The target is an HPt domain-containing protein from Desulfovibrionaceae.

Target sequence: MDTQAAMERLGIDPAGYAPILAVSAREIDKRLELCRAALADGNLADLALHAHTLKSTTSTIGAMKSAQYARSLEHAADAGKIDEAASHLRDLEKELRAVVCSIQAAQREITTTQPAGPTPRS

Starting binder sequence: SEEKVREIKDILENPEKREEMKRKLRENRELLDEVDRVLFSSIAEVYQKAKENPEYKEALEDLIDMVQDILPGLAELLA

In silico complex, binder last:
Amino acid sequence: MDTQAAMERLGIDPAGYAPILAVSAREIDKRLELCRAALADGNLADLALHAHTLKSTTSTIGAMKSAQYARSLEHAADAGKIDEAASHLRDLEKELRAVVCSIQAAQREITTTQPAGPTPRS
Amino acid sequence: SEEKVREIKDILENPEKREEMKRKLRENRELLDEVDRVLFSSIAEVYQKAKENPEYKEALEDLIDMVQDILPGLAELLA
Repeated sequence: MDTQAAMERLGIDPAGYAPILAVSAREIDKRLELCRAALADGNLADLALHAHTLKSTTSTIGAMKSAQYARSLEHAADAGKIDEAASHLRDLEKELRAVVCSIQAAQREITTTQPAGPTPRS
Repeated sequence: SEEKVREIKDILENPEKREEMKRKLRENRELLDEVDRVLFSSIAEVYQKAKENPEYKEALEDLIDMVQDILPGLAELLA
């Protein structure tokens, strides 16, 4: 992920980026489920909508390789190319699982580094 | 922009408005780009306020909770 560029666009530091990443990780998981279901149903219109959302979210957090796969999935769905869409969804899922793993690792690092920051007791 | 996040949540909670939003998003999916931008930039904005004023910590947590409700609500709307 290009985290530096994403933080610059958002105007935040790593501590502010962390909750944005956490929100994004939950959306990614849910949207991948919807992509899989839409593909299984042959609902390519819904698949394109879900792929578009994934393209937007991944671009926002700097996961540009994932955004490229999401764009390819969206285009294949729009073109009615089910086999190509299935291939792109598999590639996208692999990349997004790596992205989510990175987010979870970063969340653990921030919690370890700033254990007192989120408490109201200061 | 916290106001815009509340507007989106209110739309999703209103049956008539959420059906209109569903129709708009299906007709022009690029509106999803704007929705995402509003949600994430609002978190960033309130974070900066909370960094300067610890009193905004609760507002930040509430905003994150709203966004975490909105995102699955949008997914269900478009499913």

Every structure and every effect on binding described here is a computed prediction, not a measurement.

## Step 1: Y47L

Is Y47L predicted to strengthen or weaken binding? It is predicted to weaken it greatly. The binder's Tyr47 lies against target Ile12, Asp13, Ala15 and Gly16 and hydrogen-bonds to Asp13. With leucine, no reliable complex emerges, suggesting that the ring, its hydroxyl or both matter. The starting design remains the template, the best design so far.

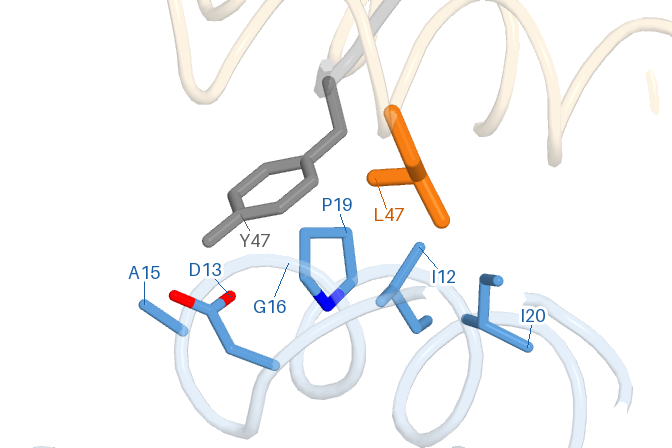
Y47L, with the old side chain gray, the new one orange, and target residues including Ile12 and Asp13 blue. The close-ups each come from a single predicted structure, whose polar contacts are dashed; some don't hold up in repeat predictions, and the text doesn't count them.

## Step 2: D36K and Q68M

Does the D36K/Q68M variant hold the target more tightly? Seemingly not; its predicted grip loosens sharply. In the template, Asp36 hydrogen-bonds to target Ser56 and Thr57, while Gln68 rests on target Val23. The variant cannot be placed with confidence, and either substitution could be responsible.

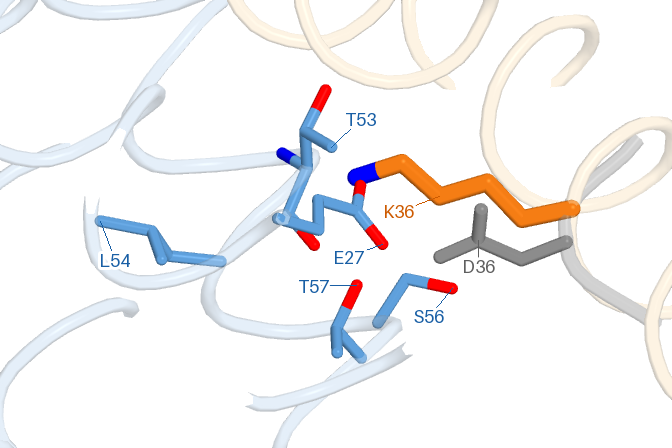
D36K laid onto the earlier pose, near target Glu27, Ser56 and Thr57.

## Step 3: L32N and I64V

If the binder carried L32N and I64V, would binding get stronger? Yes, it is expected to, and both enter the template. Binder Leu32 grazes target Leu49, His52, Thr53 and Ser56, whereas the polar Asn32 brushes only Leu49 and Thr53. The smaller Val64 keeps isoleucine's contact with target Pro19, and binder Asp36 loses its hydrogen bond to target Thr57. These contacts do not explain the gain.

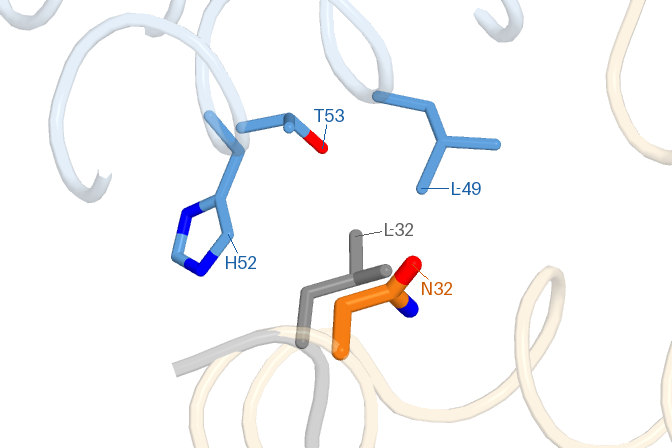
L32N beside target Leu49, His52 and Thr53.

## Step 4: N32R and F40Q

Does the N32R/F40Q variant bind less well than the template? Yes, far less well in the prediction, which leaves its placement uncertain. Binder Asn32 hardly meets the target, but Phe40 sits against target Ile20, Val23 and Thr60. Polar glutamine probably suits that largely nonpolar patch poorly, though the bulky arginine may contribute.

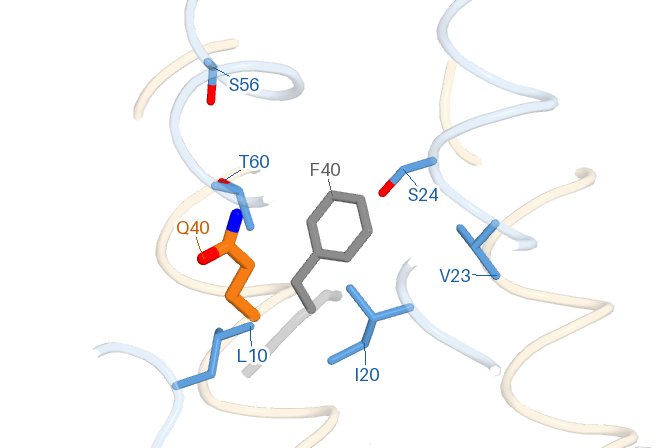
F40Q laid onto the earlier pose, near target Ile20, Val23 and Thr60.

## Step 5: Y47F and Q68M

Is Y47F with Q68M predicted to improve on the template? No, it is a large setback, with no dependable binding arrangement. Phenylalanine keeps binder Tyr47's ring but lacks the hydroxyl for bonding to target Asp13. Methionine replaces binder Gln68, which here touches target Val23 and Arg26. Since Q68M also features in step 2, the hydroxyl cannot be singled out.

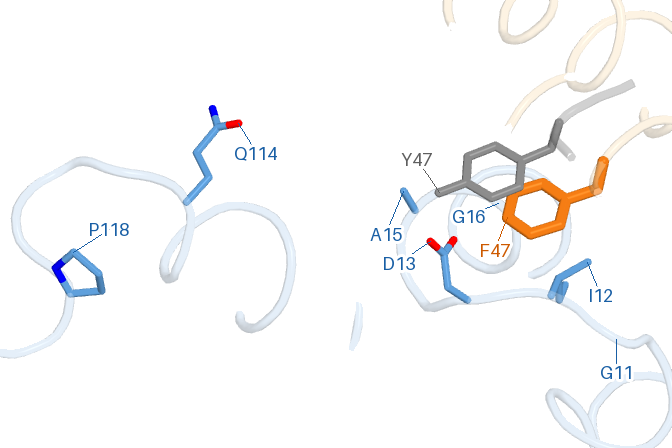
Y47F near target Ile12, Asp13, Ala15 and Gly16.

## Step 6: R29S and D36F

Would ordering R29S with D36F give a better binder? No, a much worse one is predicted, with no settled position on the target. Binder Arg29 lies along target Ala48 and His52 and forms salt bridges with Glu74 and Asp78, which short, neutral serine cannot reproduce. Phenylalanine at binder position 36 may also fit badly beside the target's polar Thr53, Ser56 and Thr57.

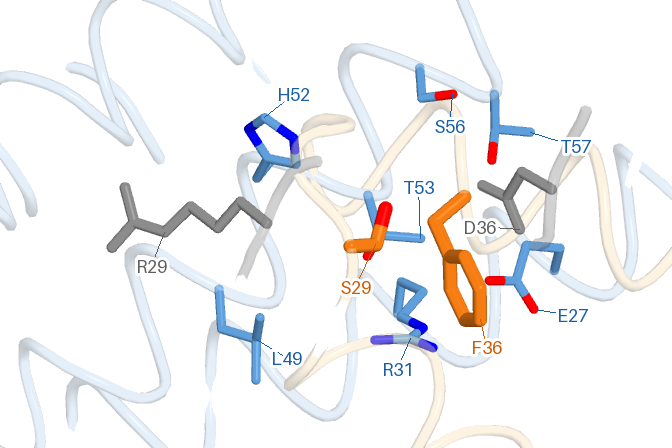
R29S and D36F laid onto the earlier pose, near target His52, Ser56 and Thr57.

## Step 7: K57Q and Q68R

Are K57Q and Q68R predicted to strengthen or weaken binding? They are predicted to weaken it severely, and the new contacts are uncertain. Binder Lys57 only skims target Pro118, while Gln68 meets target Val23 and Arg26. An arginine at 68 might repel that target arginine, although this pair does not isolate the effect.

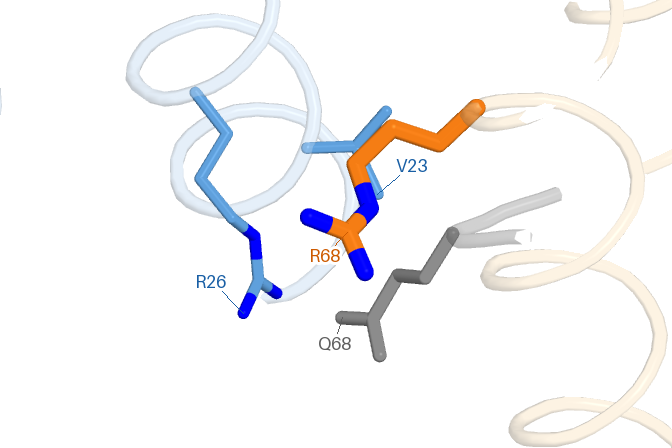
Q68R laid onto the earlier pose, beside target Val23 and Arg26.

## Step 8: Q48N

Does the Q48N variant hold on more tightly? Seemingly yes; predicted binding improves, and Q48N joins the template. Both glutamine and asparagine hydrogen-bond to the backbone of target Gly11, so the shorter amide may simply fit this loop better. Elsewhere, binder Asp36 regains its bond to target Thr57, while binder Ala75 loses its packing against target Lys30.

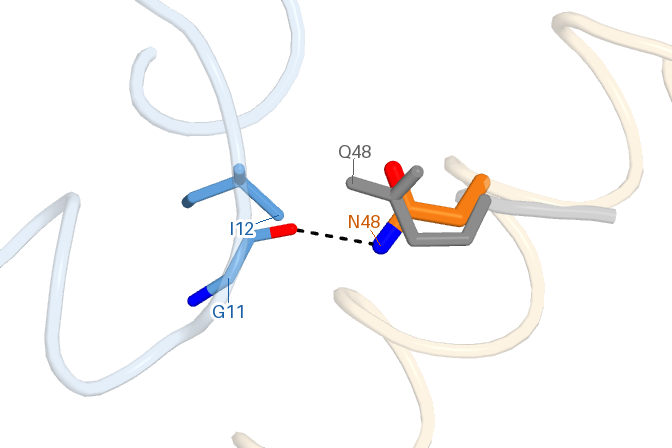
Q48N beside target Gly11 and Ile12.

## Step 9: E30V

If the binder carried E30V, would binding get stronger? No, it is expected to weaken greatly. Binder Glu30 makes only glancing contact with target His52, and Val30 has no consistent partner, yet the binder adopts a different pose. The local contacts do not account for that shift.

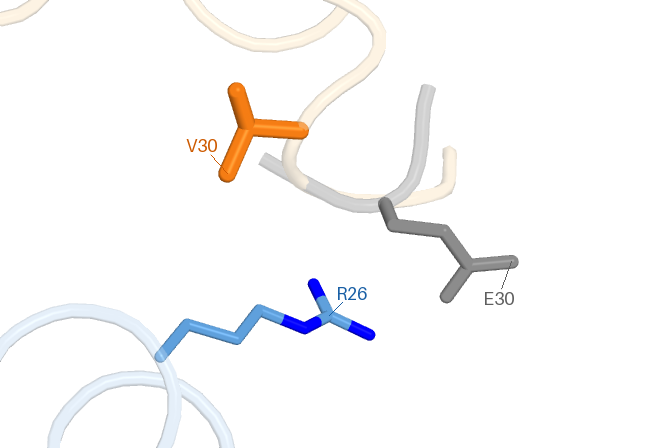
E30V with the old binder laid onto the new pose, near target Arg26.

## Step 10: D36L and I43R

Does the D36L/I43R variant bind less well than the template? Yes, computed binding is far poorer, with no convincing complex. Leucine removes binder Asp36's negative charge from beside target Glu27, but cannot keep its hydrogen bond to target Thr57. Arginine puts a charge where binder Ile43 meets the target's nonpolar Ile20. Either change could be costly.

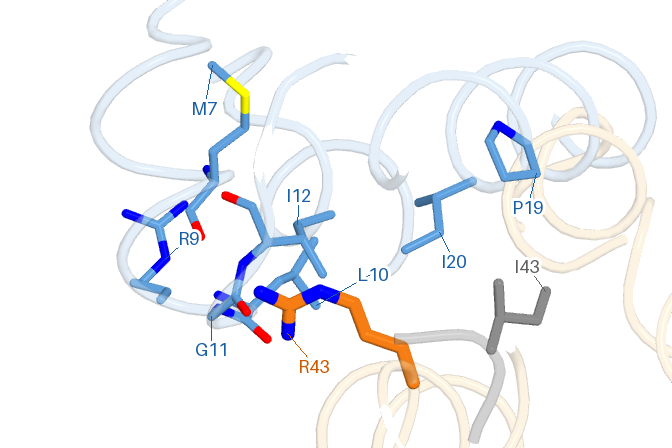
I43R laid onto the earlier pose, near target Leu10, Ile12 and Ile20.

## Step 11: D33L and K51N

Is D33L with K51N predicted to be an improvement? No, it falls far behind, and its position on the target is unresolved. Binder Asp33 touches and hydrogen-bonds to target His52, and binder Lys51 forms a salt bridge with target Asp13. Nonpolar leucine and neutral asparagine probably give up polar anchors at two separate sites.

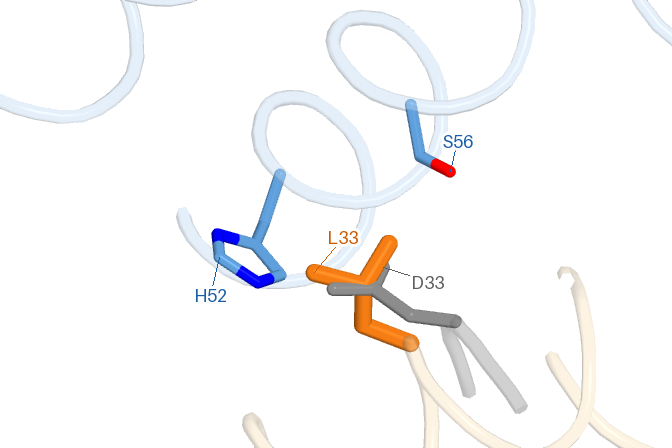
D33L beside target His52 and Ser56.

## Step 12: R29Q and F40Y

Would choosing R29Q with F40Y give a better binder? No, the prediction is a far worse one, without a trustworthy pose. Glutamine lacks binder Arg29's charge for pairing with target Glu74 and Asp78. Tyrosine adds a hydroxyl where binder Phe40 now meets target Val23, Thr57 and Thr60. Lost salt bridges and crowding are both plausible causes.

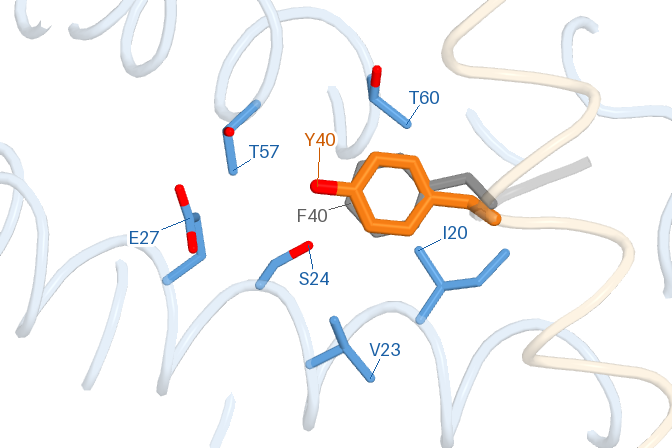
F40Y among target Ile20, Val23, Thr57 and Thr60.

## Step 13: E61S and A79I

Are E61S and A79I predicted to strengthen or weaken binding? They are predicted to weaken it greatly. Binder position 61 has no lasting target contact before or after, while Ile79 settles against target Leu34, which alanine only grazes. Binder Glu76 gains a salt bridge with target Lys30, and binder Leu78 reaches target His50. These added contacts leave the loss unexplained.

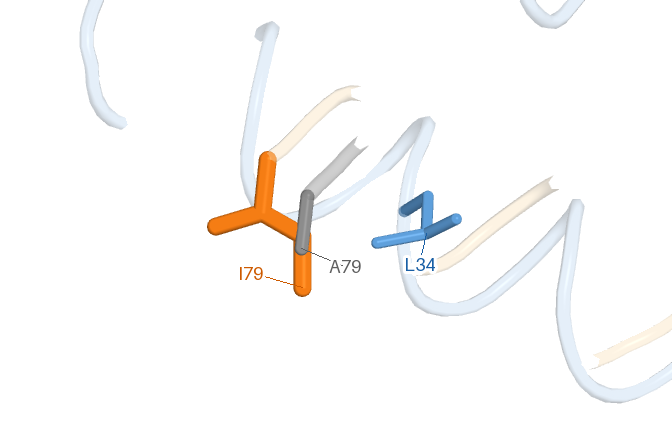
A79I beside target Leu34.

## Step 14: V67L

Does the V67L variant grip the target more tightly? Seemingly not; its modelled hold is far looser, with no clear placement. Binder Val67 nestles against target Val23. Leucine is also nonpolar but is longer and branches differently, so this spot appears sensitive to size or shape.

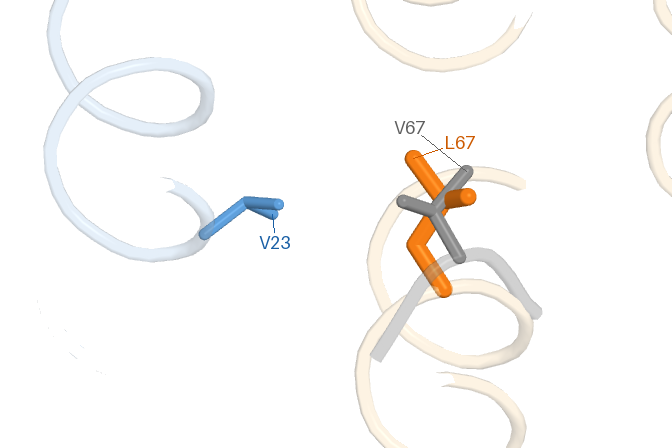
V67L beside target Val23.

## Step 15: D36Q and L74I

If the binder carried D36Q and L74I, would binding get stronger? Yes, it is predicted to, and both are carried forward. Binder Gln36 keeps the hydrogen bond to target Thr57 and adds one to target Glu27, where aspartate places like charges together. Binder Asp33 gains a bond to target Ser56, while Phe40 loses contact with target Thr57. Binder position 74 only brushes target Arg31 either way, so glutamine seems the likelier contributor, though neither substitution is tested alone.

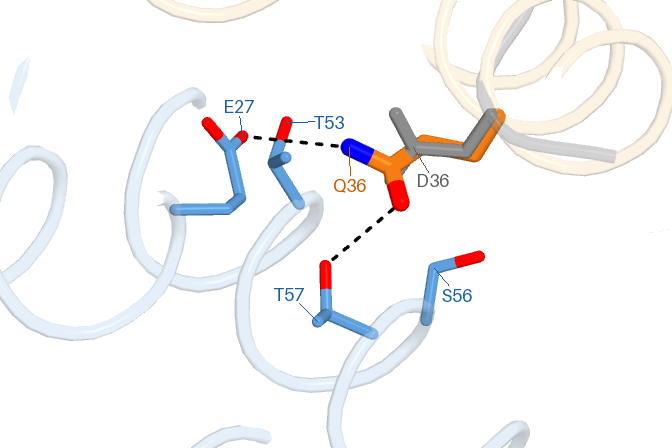
D36Q near target Glu27, Thr53, Ser56 and Thr57.

## Step 16: R26E and R29P

Does the R26E/R29P variant bind less well than the template? Yes, predicted binding drops steeply, and no credible complex remains. The binder's Arg26 pairs with target Asp46, which glutamate would likely repel. Proline forfeits binder Arg29's salt bridges to target Glu74 and Asp78 and may also disturb the binder's helix.

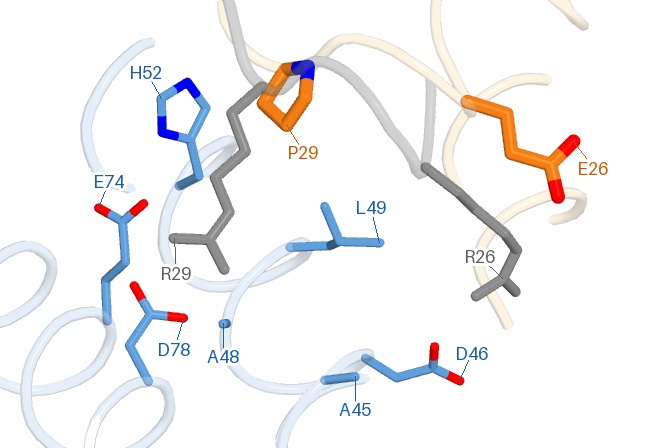
R29P and R26E near target Asp46, His52, Glu74 and Asp78.

## Step 17: A44V and L60Y

Would ordering A44V with L60Y give a better binder? No, a roughly equivalent one is predicted, so the template stays. Binder Val44 presses against target Leu10 and Ile12, which alanine scarcely reaches. Unlike leucine, binder Tyr60 engages target Pro118, Thr119 and Pro120. Binder Gln36 adds contact with target Thr57 but loses its bond to Glu27, and binder Gln68 lets go of target Arg26. Gains and losses may cancel.

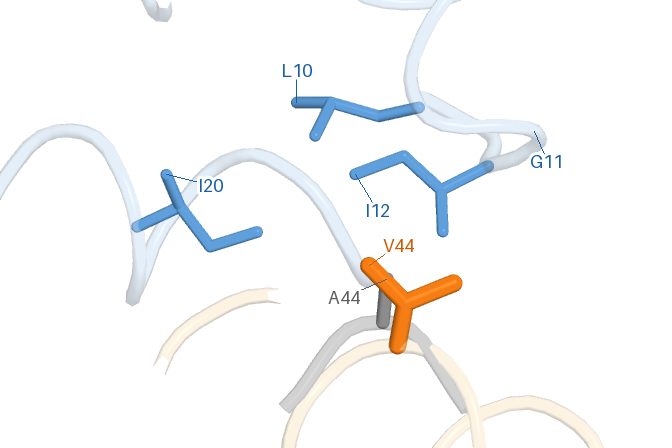
A44V near target Leu10, Ile12 and Ile20.

## Which design comes out best?

It is the template from step 15, carrying L32N, D36Q, Q48N, I64V and L74I. Its interface is confidently modelled, and its predicted binding is far better than the starting design's.

Final sequence: SEEKVREIKDILENPEKREEMKRKLRENRELNDEVQRVLFSSIAEVYNKAKENPEYKEALEDLVDMVQDILPGIAELLA

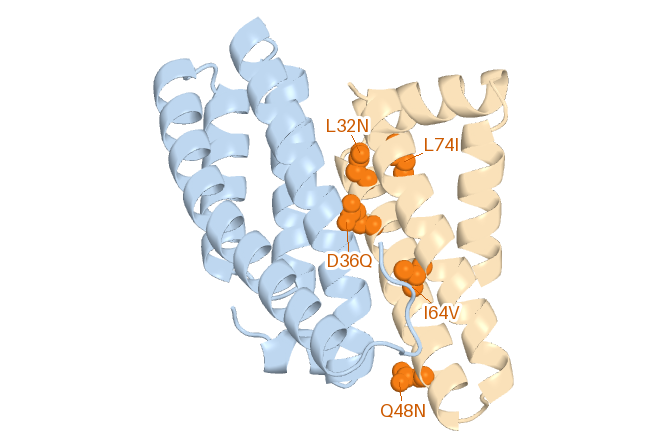
The whole final complex, with the target pale blue, the binder pale orange, and side chains that differ from the start as orange spheres.

## What does this target want from a binder?

The predictions favor a nonpolar center, with binder Phe40, Ile43, Val64 and Val67 covering target Pro19, Ile20 and Val23. Binder Gln68, Leu71, Ala75 and Leu78 extend the packing toward target Arg26, Glu27, Lys30 and Leu49.

Around that center, they favor matched polar partners. The binder's Arg26, Arg29 and Lys51 supply positive charge opposite target Asp46, the Glu74/Asp78 pair and Asp13, respectively. Binder Tyr47 offers a ring and a hydrogen bond at target Asp13, and binder Asp33 bonds to target His52 and Ser56. Neutral amides appear to suit position 48, beside target Gly11, and position 36, between target Glu27 and Thr57. Many of these preferences rest on paired substitutions and remain tentative.

The clearest changes to avoid are Y47L, E30V and V67L, each predicted to be very damaging alone. The paired results also caution against removing salt bridges, putting polar side chains in the nonpolar center, replacing binder Gln68 with methionine or arginine, and assuming that extra contacts at the edge will improve predicted binding.